Researcher: The target is deoxyuridine 5'-triphosphate nucleotidohydrolase from Aquifex aeolicus: MSKVILKIKRLPHAQDLPLPSYATPHSSGLDLRAAIEKPLKIKPFERVLIPTGLILEIPEGYEGQVRPRSGLAWKKGLTVLNAPGTIDADYRGEVKVILVNLGNEEVVIERGERIAQLVIAPVQRVEVVEVEEVSQTQRGEGGFGSTGTK

The starting minibinder is: GDDEALERLFRELRAGPADSASYRRHLERIRRAAEATSSPAQRRFLELLHRALRTFIEILRRAGKLDQ

This is the structural model for those sequences.
């Protein structure tokens, strides 16, 4: 069986935080934690940029996706504004998470709190070929299962 | 201007209760603000916010944390 290796560098402000891990054997994403020095207050509908203190070496042929945590959503009203946040395989900057508060109360994020999840997914690259016509399908121009009948 | 309209929007969003009816009104308010703004950056942000709120509502509903 092949195993995909994610190499991670922890920056100085995250040295005391655990490396990302899967919460359960069936979790699709690795927990990302807030590498903030002091607790951060987030007002309703305010967005904040949260550093994770991580630099990733994502293997070629894969991408990182920053996704929300459902527990954070219903407990604190927080979600990831730009989900799924794509991280290209050649990105070597610090991973940061844009959180937005969609609840109606101010909430606090603490240092080390799990604020998002990172999913590593394969990326299929394609060769683009222009054509004059594309094949027909039952869906056609209809979208969502529409077949269009008149 | 655009900045003042955005601040008014946020004030309206913050004022309501955290329930299904309020979130549906918020979706419509955000959509209208995105259509009205002349700022491409604000339009992009409002479109992201609209999508994030739709996903957030679905997450809450599936978790049984939102009425209707």
């Amino acid at each position: 069986m092949s195993k995909v290796i994610l190499k991670i560098k922890r920056l100085p402000h995250a040295q005391d935080l655990p490396l990302p891990s899967y919460a359960t054997p069936h979790s699709s994403g690795l927990d990302l934690r807030a590498a903030i020095e002091k607790p951060l207050k987030i007002k309703p509908f305010e967005r904040v940029l949260i550093p994770t203190g991580l630099i990733l070496e994502i293997p070629e042929g894969y991408e990182g996706q920053v996704r929300p945590r459902s527990g954070l959503a219903w407990k604190k009203g927080l979600t990831v504004l730009n989900a799924p946040g794509t991280i290209d395989a050649d990105y070597r900057g610090e991973v940061k998470v844009i959180l937005v508060n969609l609840g109606n109360e101010e909430v606090v994020i603490e240092r080390g709190e799990r604020i998002a999840q990172l999913v590593i997914a394969p990326v299929q690259r394609v060769e683009v070929v222009e054509v004059e016509e594309v094949s027909q399908t039952q869906r056609g121009e209809g979208g969502f299962g529409s077949t269009g009948t008149k | 201007g655009d900045d003042e309209a955005l601040e008014r929007l946020f004030r309206e969003l913050r004022a309501g209760p955290a329930d299904s009816a309020s979130y549906r009104r918020h979706l419509e308010r955000i959509r209208r603000a995105a259509e009205a703004t002349s700022s491409p950056a604000q339009r992009r942000f409002l479109e992201l916010l609209h999508r994030a709120l739709r996903t957030f509502i679905e997450i809450l509903r599936r978790a049984g944390k939102l009425d209707q």

Modeller: Every structure and binding outcome here comes from computation, not from experimental measurement.

Researcher: How should a binder with Arg14Leu and Leu49Phe rank against the starting design?

Modeller: Far below it in predicted binding. Originally, binder Arg14 hydrogen-bonds to the backbone of target Pro44, while Leu49, in helix 3, lies against target Phe45 and Leu81. Leucine's side chain cannot make that bond, and phenylalanine may crowd the patch, but the variant has no reliable placement to show either effect. The start remains the working design.

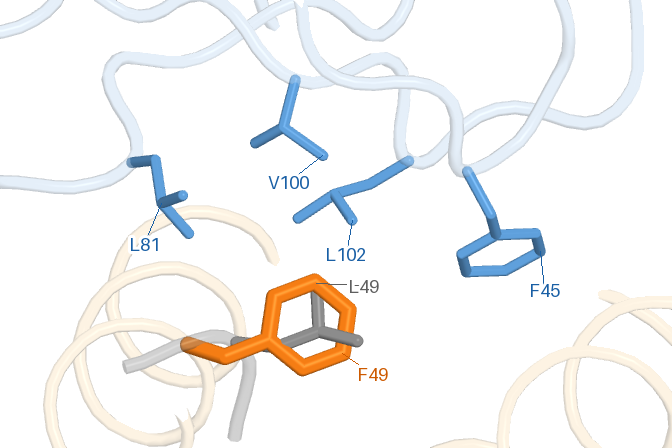
Leu49Phe, with the old side chain gray, the new one orange, and target Phe45, Leu81, Val100 and Leu102 blue. Dashes in these pictures mark polar contacts in a single prediction; the discussion ignores those that don't recur across predictions.

Researcher: How do Ala18Arg, Phe45Tyr and Ile59Met change affinity?

Modeller: They are predicted to leave it about unchanged. Binder Arg18 adds a hydrogen bond to target Gly103's backbone, Tyr45 keeps the old ring's partners, and Met59 reaches beyond target Ser70 to Pro68 and Ala73. However, binder Tyr23 loses its bond to target Leu102's backbone, perhaps offsetting the gains. None is kept.

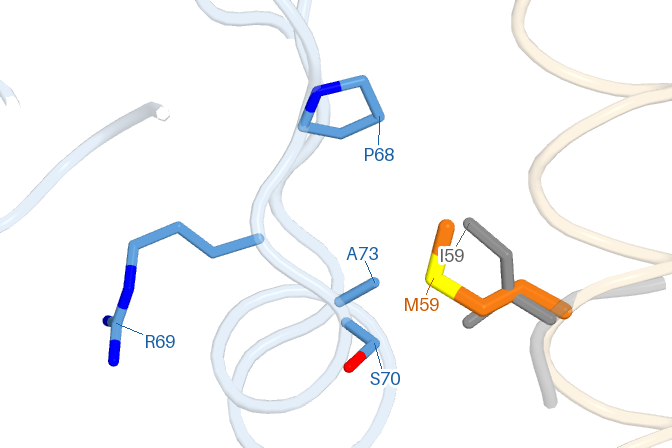
Ile59Met beside target Pro68, Arg69, Ser70 and Ala73.

Researcher: How would binding shift with Phe56Thr?

Modeller: It is expected to hold steady. Binder Phe56, in helix 3, covers target Ala73, Gly77 and Leu102, whereas the smaller threonine reaches only Leu102. The binder repositions, losing hydrogen bonds from Arg14 and Tyr23, but its Glu7 forms a salt bridge with target Arg47 and its Phe10 meets target Arg47 and Val100, which may compensate. The working design stays.

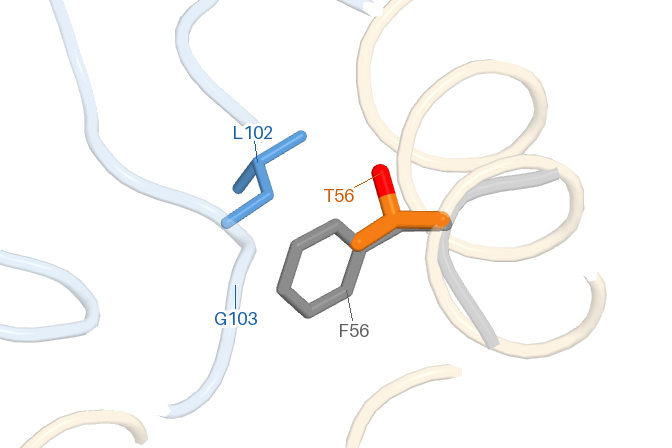
Phe56Thr near target Leu102 and Gly103, with the old binder overlaid on the new pose.

Researcher: Assess whether Leu13Val, Gly16His and Leu48Gly damage binding.

Modeller: They do; predicted binding suffers. Binder Val13 still meets target Phe45, and loop position 16 still only grazes target Asn104. Gly48, though, gives up leucine's packing against target Leu81, and binder Ala52 loses that contact too. Glycine may also loosen helix 3, making it the likeliest cause, although it is not tested alone. All are dropped.

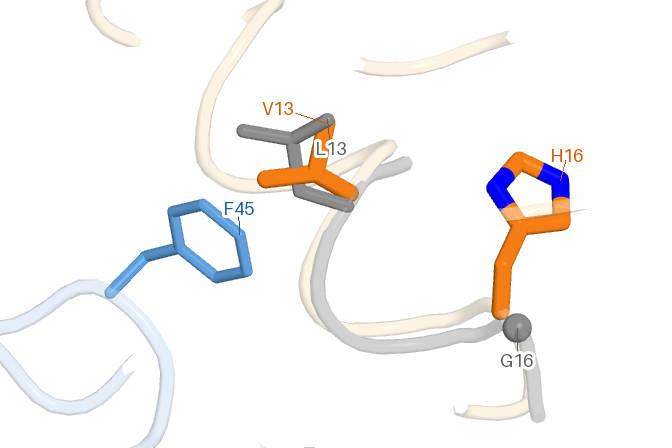
Leu13Val and Gly16His with target Phe45.

Researcher: What is your verdict on Phe56His: a help, a hindrance, or neither?

Modeller: A slight help to predicted binding. Histidine retains the contacts with target Ala73, Gly77 and Leu102, and binder Leu48 gains one with target Asn82. A more polar ring may suit the backbone around target Gly77, though no new hydrogen bond appears. His56 enters the working design.

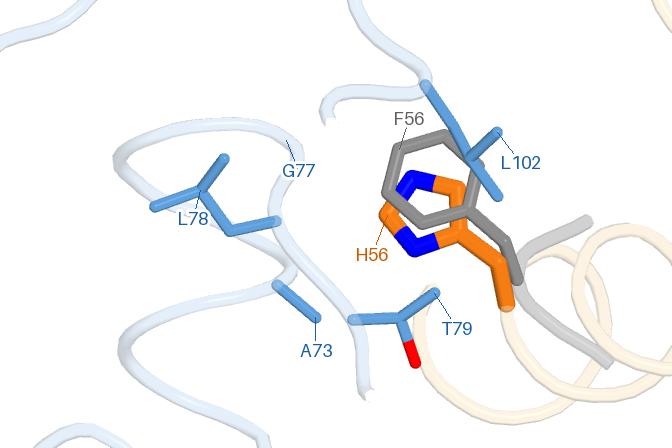
Phe56His among target Ala73, Gly77, Leu78, Thr79 and Leu102.

Researcher: What consequence do Leu13Met and Thr55Gln have?

Modeller: Modelled binding becomes stronger. Binder Thr55 only brushes target Pro68, while the longer glutamine hydrogen-bonds to the backbone of target Ala83. In helix 1, Met13 keeps leucine's contact with target Phe45, and binder Phe10 joins it. Either the amide's reach or methionine's flexible fit against the ring could be responsible. Both carry forward.

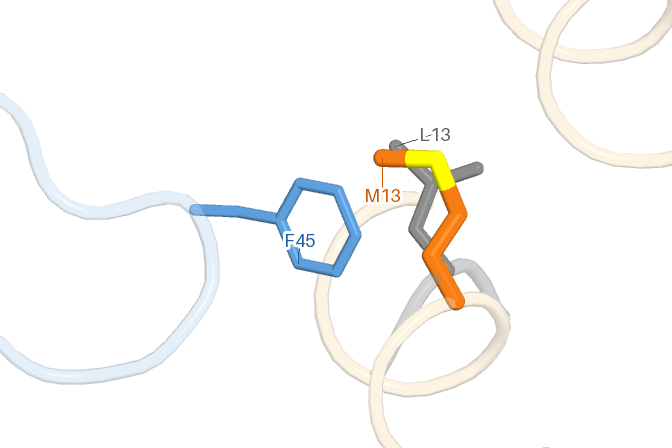
Leu13Met against target Phe45.

Researcher: Where does a design with Phe10Met and Gly16Ala rank?

Modeller: Slightly below the working design in predicted binding. Binder Met10 still meets target Phe45, and Ala16, like glycine, hardly reaches target Asn104. Binder Arg51 gains a hydrogen bond to target Ala83's backbone, but helix 3 loses packing against target Pro68, Leu81 and Asn82, which may tip the balance. Neither is adopted here.

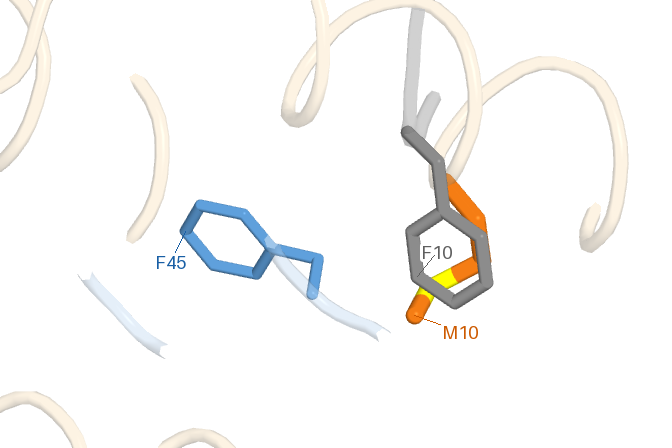
Phe10Met beside target Phe45.

Researcher: What does pairing Phe10Met with Ala21Arg do to affinity?

Modeller: Computed affinity stays about the same. Methionine takes over the hydrophobic contact with target Phe45, and position 21, in helix 2, has no lasting target contact with either side chain. Binder Ala18 picks up target Gly103 without evident benefit, so the working design stands.

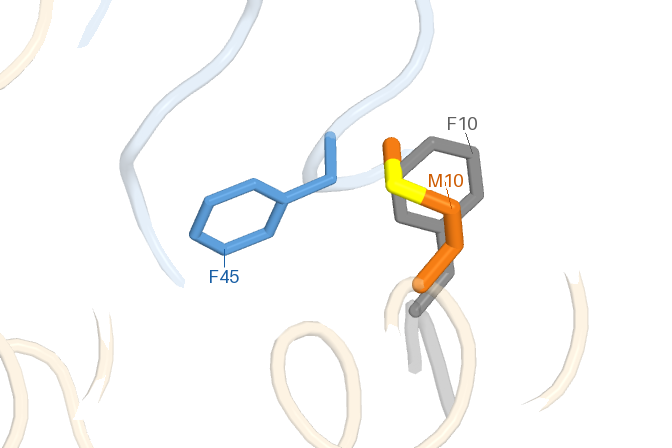
The Phe10Met substitution and target Phe45.

Researcher: Would binding shift if the binder took on Gly16Ala and Ser39Asn?

Modeller: No real shift is predicted. Both sit in loops: position 16 still skims target Asn104, and position 39 stays unengaged. Binder His26 gains contact with target Phe45 as binder Phe10 loses it, plausibly an even trade. Both substitutions are left behind.

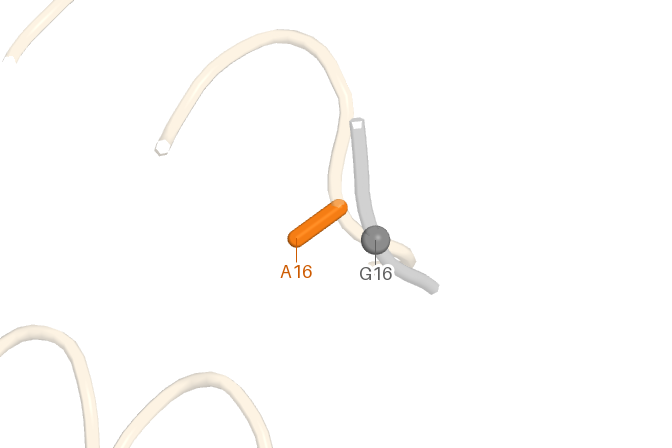
Gly16Ala, with no target residue near enough to draw.

Researcher: Does Leu49Ile damage binding?

Modeller: It does; predicted binding suffers badly. Isoleucine still touches target Leu81, but binder Phe45 loses that residue, Leu48 loses target Asn82, and Tyr23 loses its hydrogen bond to target Leu102. Isoleucine branches closer to the backbone, so its shape may disturb the surrounding fit despite similar hydrophobicity. Leu49 stays.

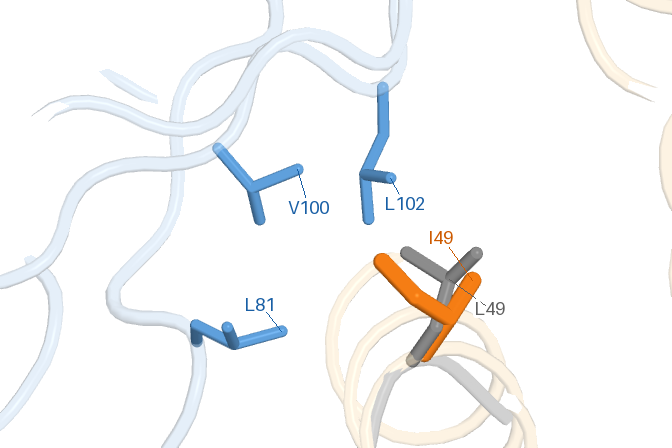
Leu49Ile with target Leu81, Val100 and Leu102.

Researcher: Are Arg14Phe and Ala52Met a help, a hindrance, or neither?

Modeller: A large hindrance to predicted binding. In the working design, Arg14 rests on target Pro44 and Phe45, and Ala52 on target Leu81. The variant yields no trustworthy bound arrangement. Methionine may be too bulky where alanine fits, but replacing arginine could matter as well. Both are discarded.

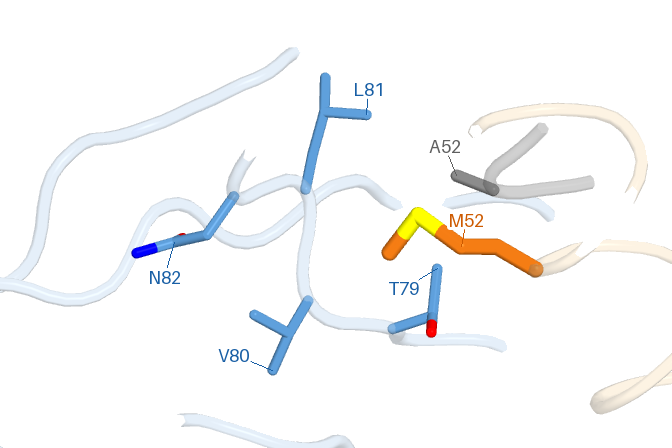
Ala52Met near target Thr79, Val80, Leu81 and Asn82.

Researcher: What follows from combining Gly16Ala, Ser39Asn and Glu47Arg?

Modeller: Modelled binding is essentially unchanged. The backbone of binder Ala16 now hydrogen-bonds to target Asn104, and binder Arg51 bonds to target Ala83's backbone, while binder positions 39 and 47 have no stable target partner before or after. The contacts do not explain why the added bonds bring no gain. Nothing carries forward.

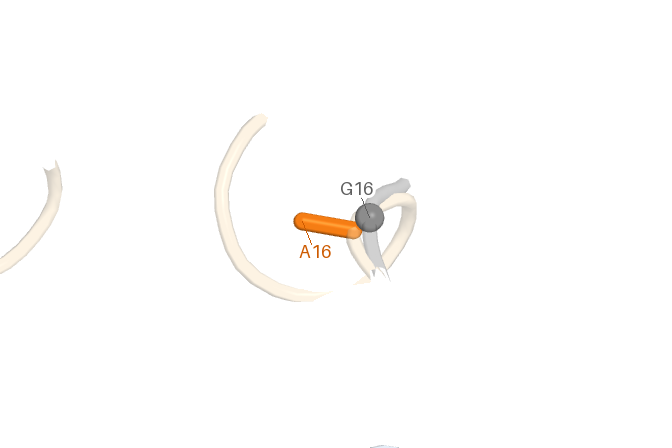
Gly16Ala, with no target residue within drawing range.

Researcher: How does a design with Gln55Glu and Leu60Ile rank?

Modeller: Far below the working design in predicted binding. Binder Glu55 loses the hydrogen bond to target Ala83, plausibly because a carboxylate cannot donate to a backbone carbonyl as an amide can. Ile60 keeps target Trp74 and adds Ala73, but binder Tyr23, Leu49 and Lys65 lose their holds on target Leu102, Leu81 and Trp74, respectively. Either substitution could contribute, and neither is kept.

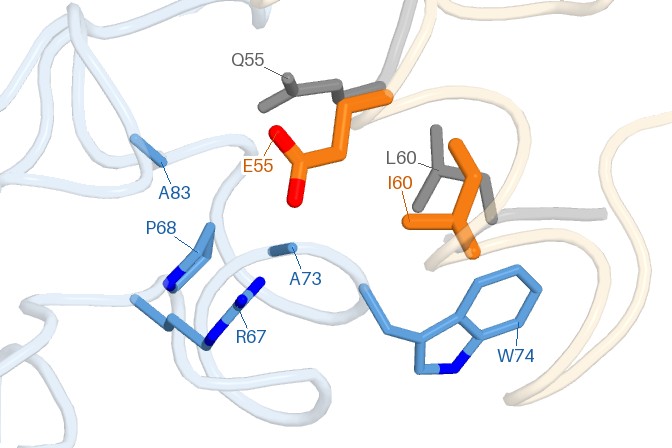
Leu60Ile and Gln55Glu with target Arg67, Pro68, Ala73, Trp74 and Ala83.

Researcher: How do Leu6Phe, Phe10Met and Arg32Ala change affinity?

Modeller: They are predicted to raise it slightly. Binder positions 6 and 32, in helices 1 and 2, make no persistent target contact either way. Met10 touches target Phe45 more faintly than phenylalanine does, and binder Ala18 gains target Gly103, a contact also seen in designs that do not improve. The contacts leave the gain unexplained, but all three join the working design.

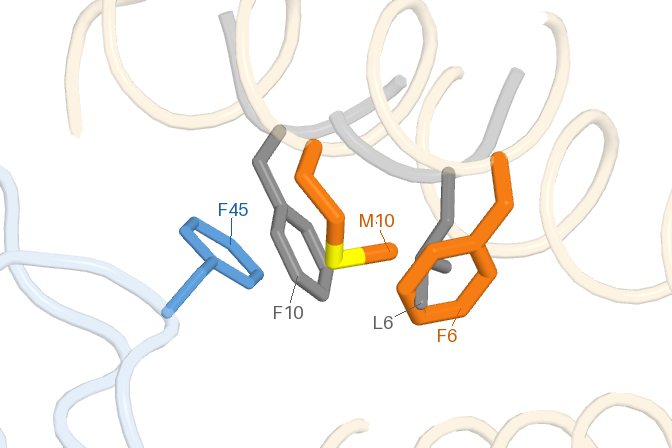
Phe10Met and Leu6Phe with target Phe45.

Researcher: How would binding shift with Ala21Arg and Asp67Pro?

Modeller: It is expected to strengthen slightly. Neither position 21 in helix 2 nor position 67 in the binder's tail engages the target steadily, before or after. Altered charge or a stiffer tail might help, but the contacts offer no explanation. Both are kept.

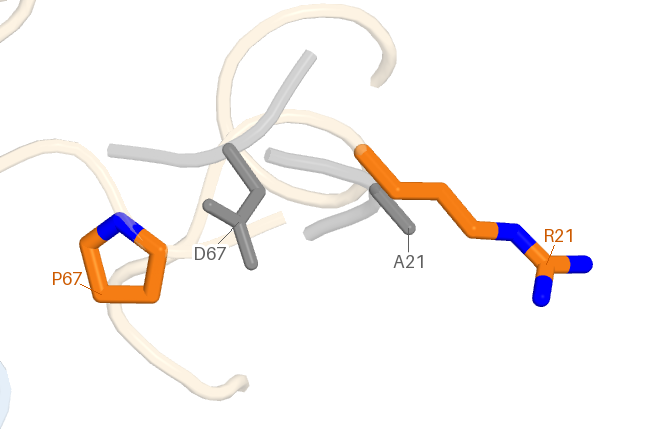
Ala21Arg and Asp67Pro, with no target residue close enough to show.

Researcher: Which design is best overall?

Modeller: The one carrying Leu6Phe, Phe10Met, Leu13Met, Ala21Arg, Arg32Ala, Thr55Gln, Phe56His and Asp67Pro, which is predicted to bind far better than the start: GDDEAFERLMREMRAGPADSRSYRRHLERIRAAAEATSSPAQRRFLELLHRALRQHIEILRRAGKLPQ

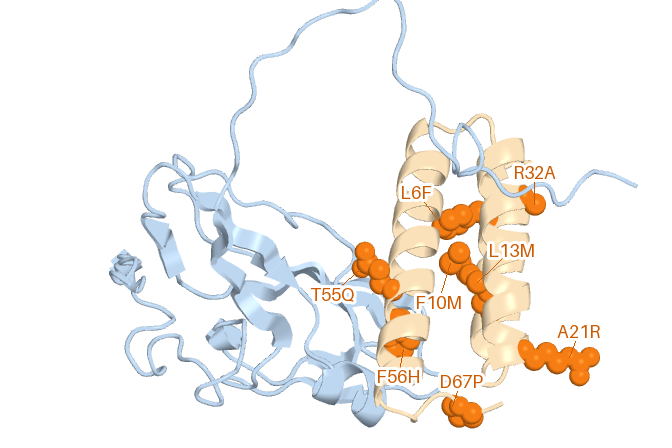
The final complex, with the target pale blue, the binder pale orange and side chains that differ from the start as orange spheres.

Researcher: What does this target want from a binder?

Modeller: The predictions favor a closely fitted hydrophobic face on helix 3, with binder Phe45, Leu48, Leu49 and a small Ala52 around target Leu81. Further along, binder Leu53 and the polar ring of His56 cover target Leu102, binder Ile59 meets target Pro68 and Ser70, and binder Leu60 and Lys65 lie against target Trp74. From helix 1, the long side chains of Met13 and Arg14 cover target Phe45.

They also favor hydrogen-bond donors that reach the target's backbone: binder Tyr23 and possibly Gln55, although glutamine's bond is not among the final design's steady contacts.

The clearest thing they disfavor is isoleucine at binder position 49. Glycine at 48, bulk at 49 or 52, hydrophobic replacements for Arg14, and Glu55 with Ile60 also look worth avoiding, though that evidence comes only from combined substitutions.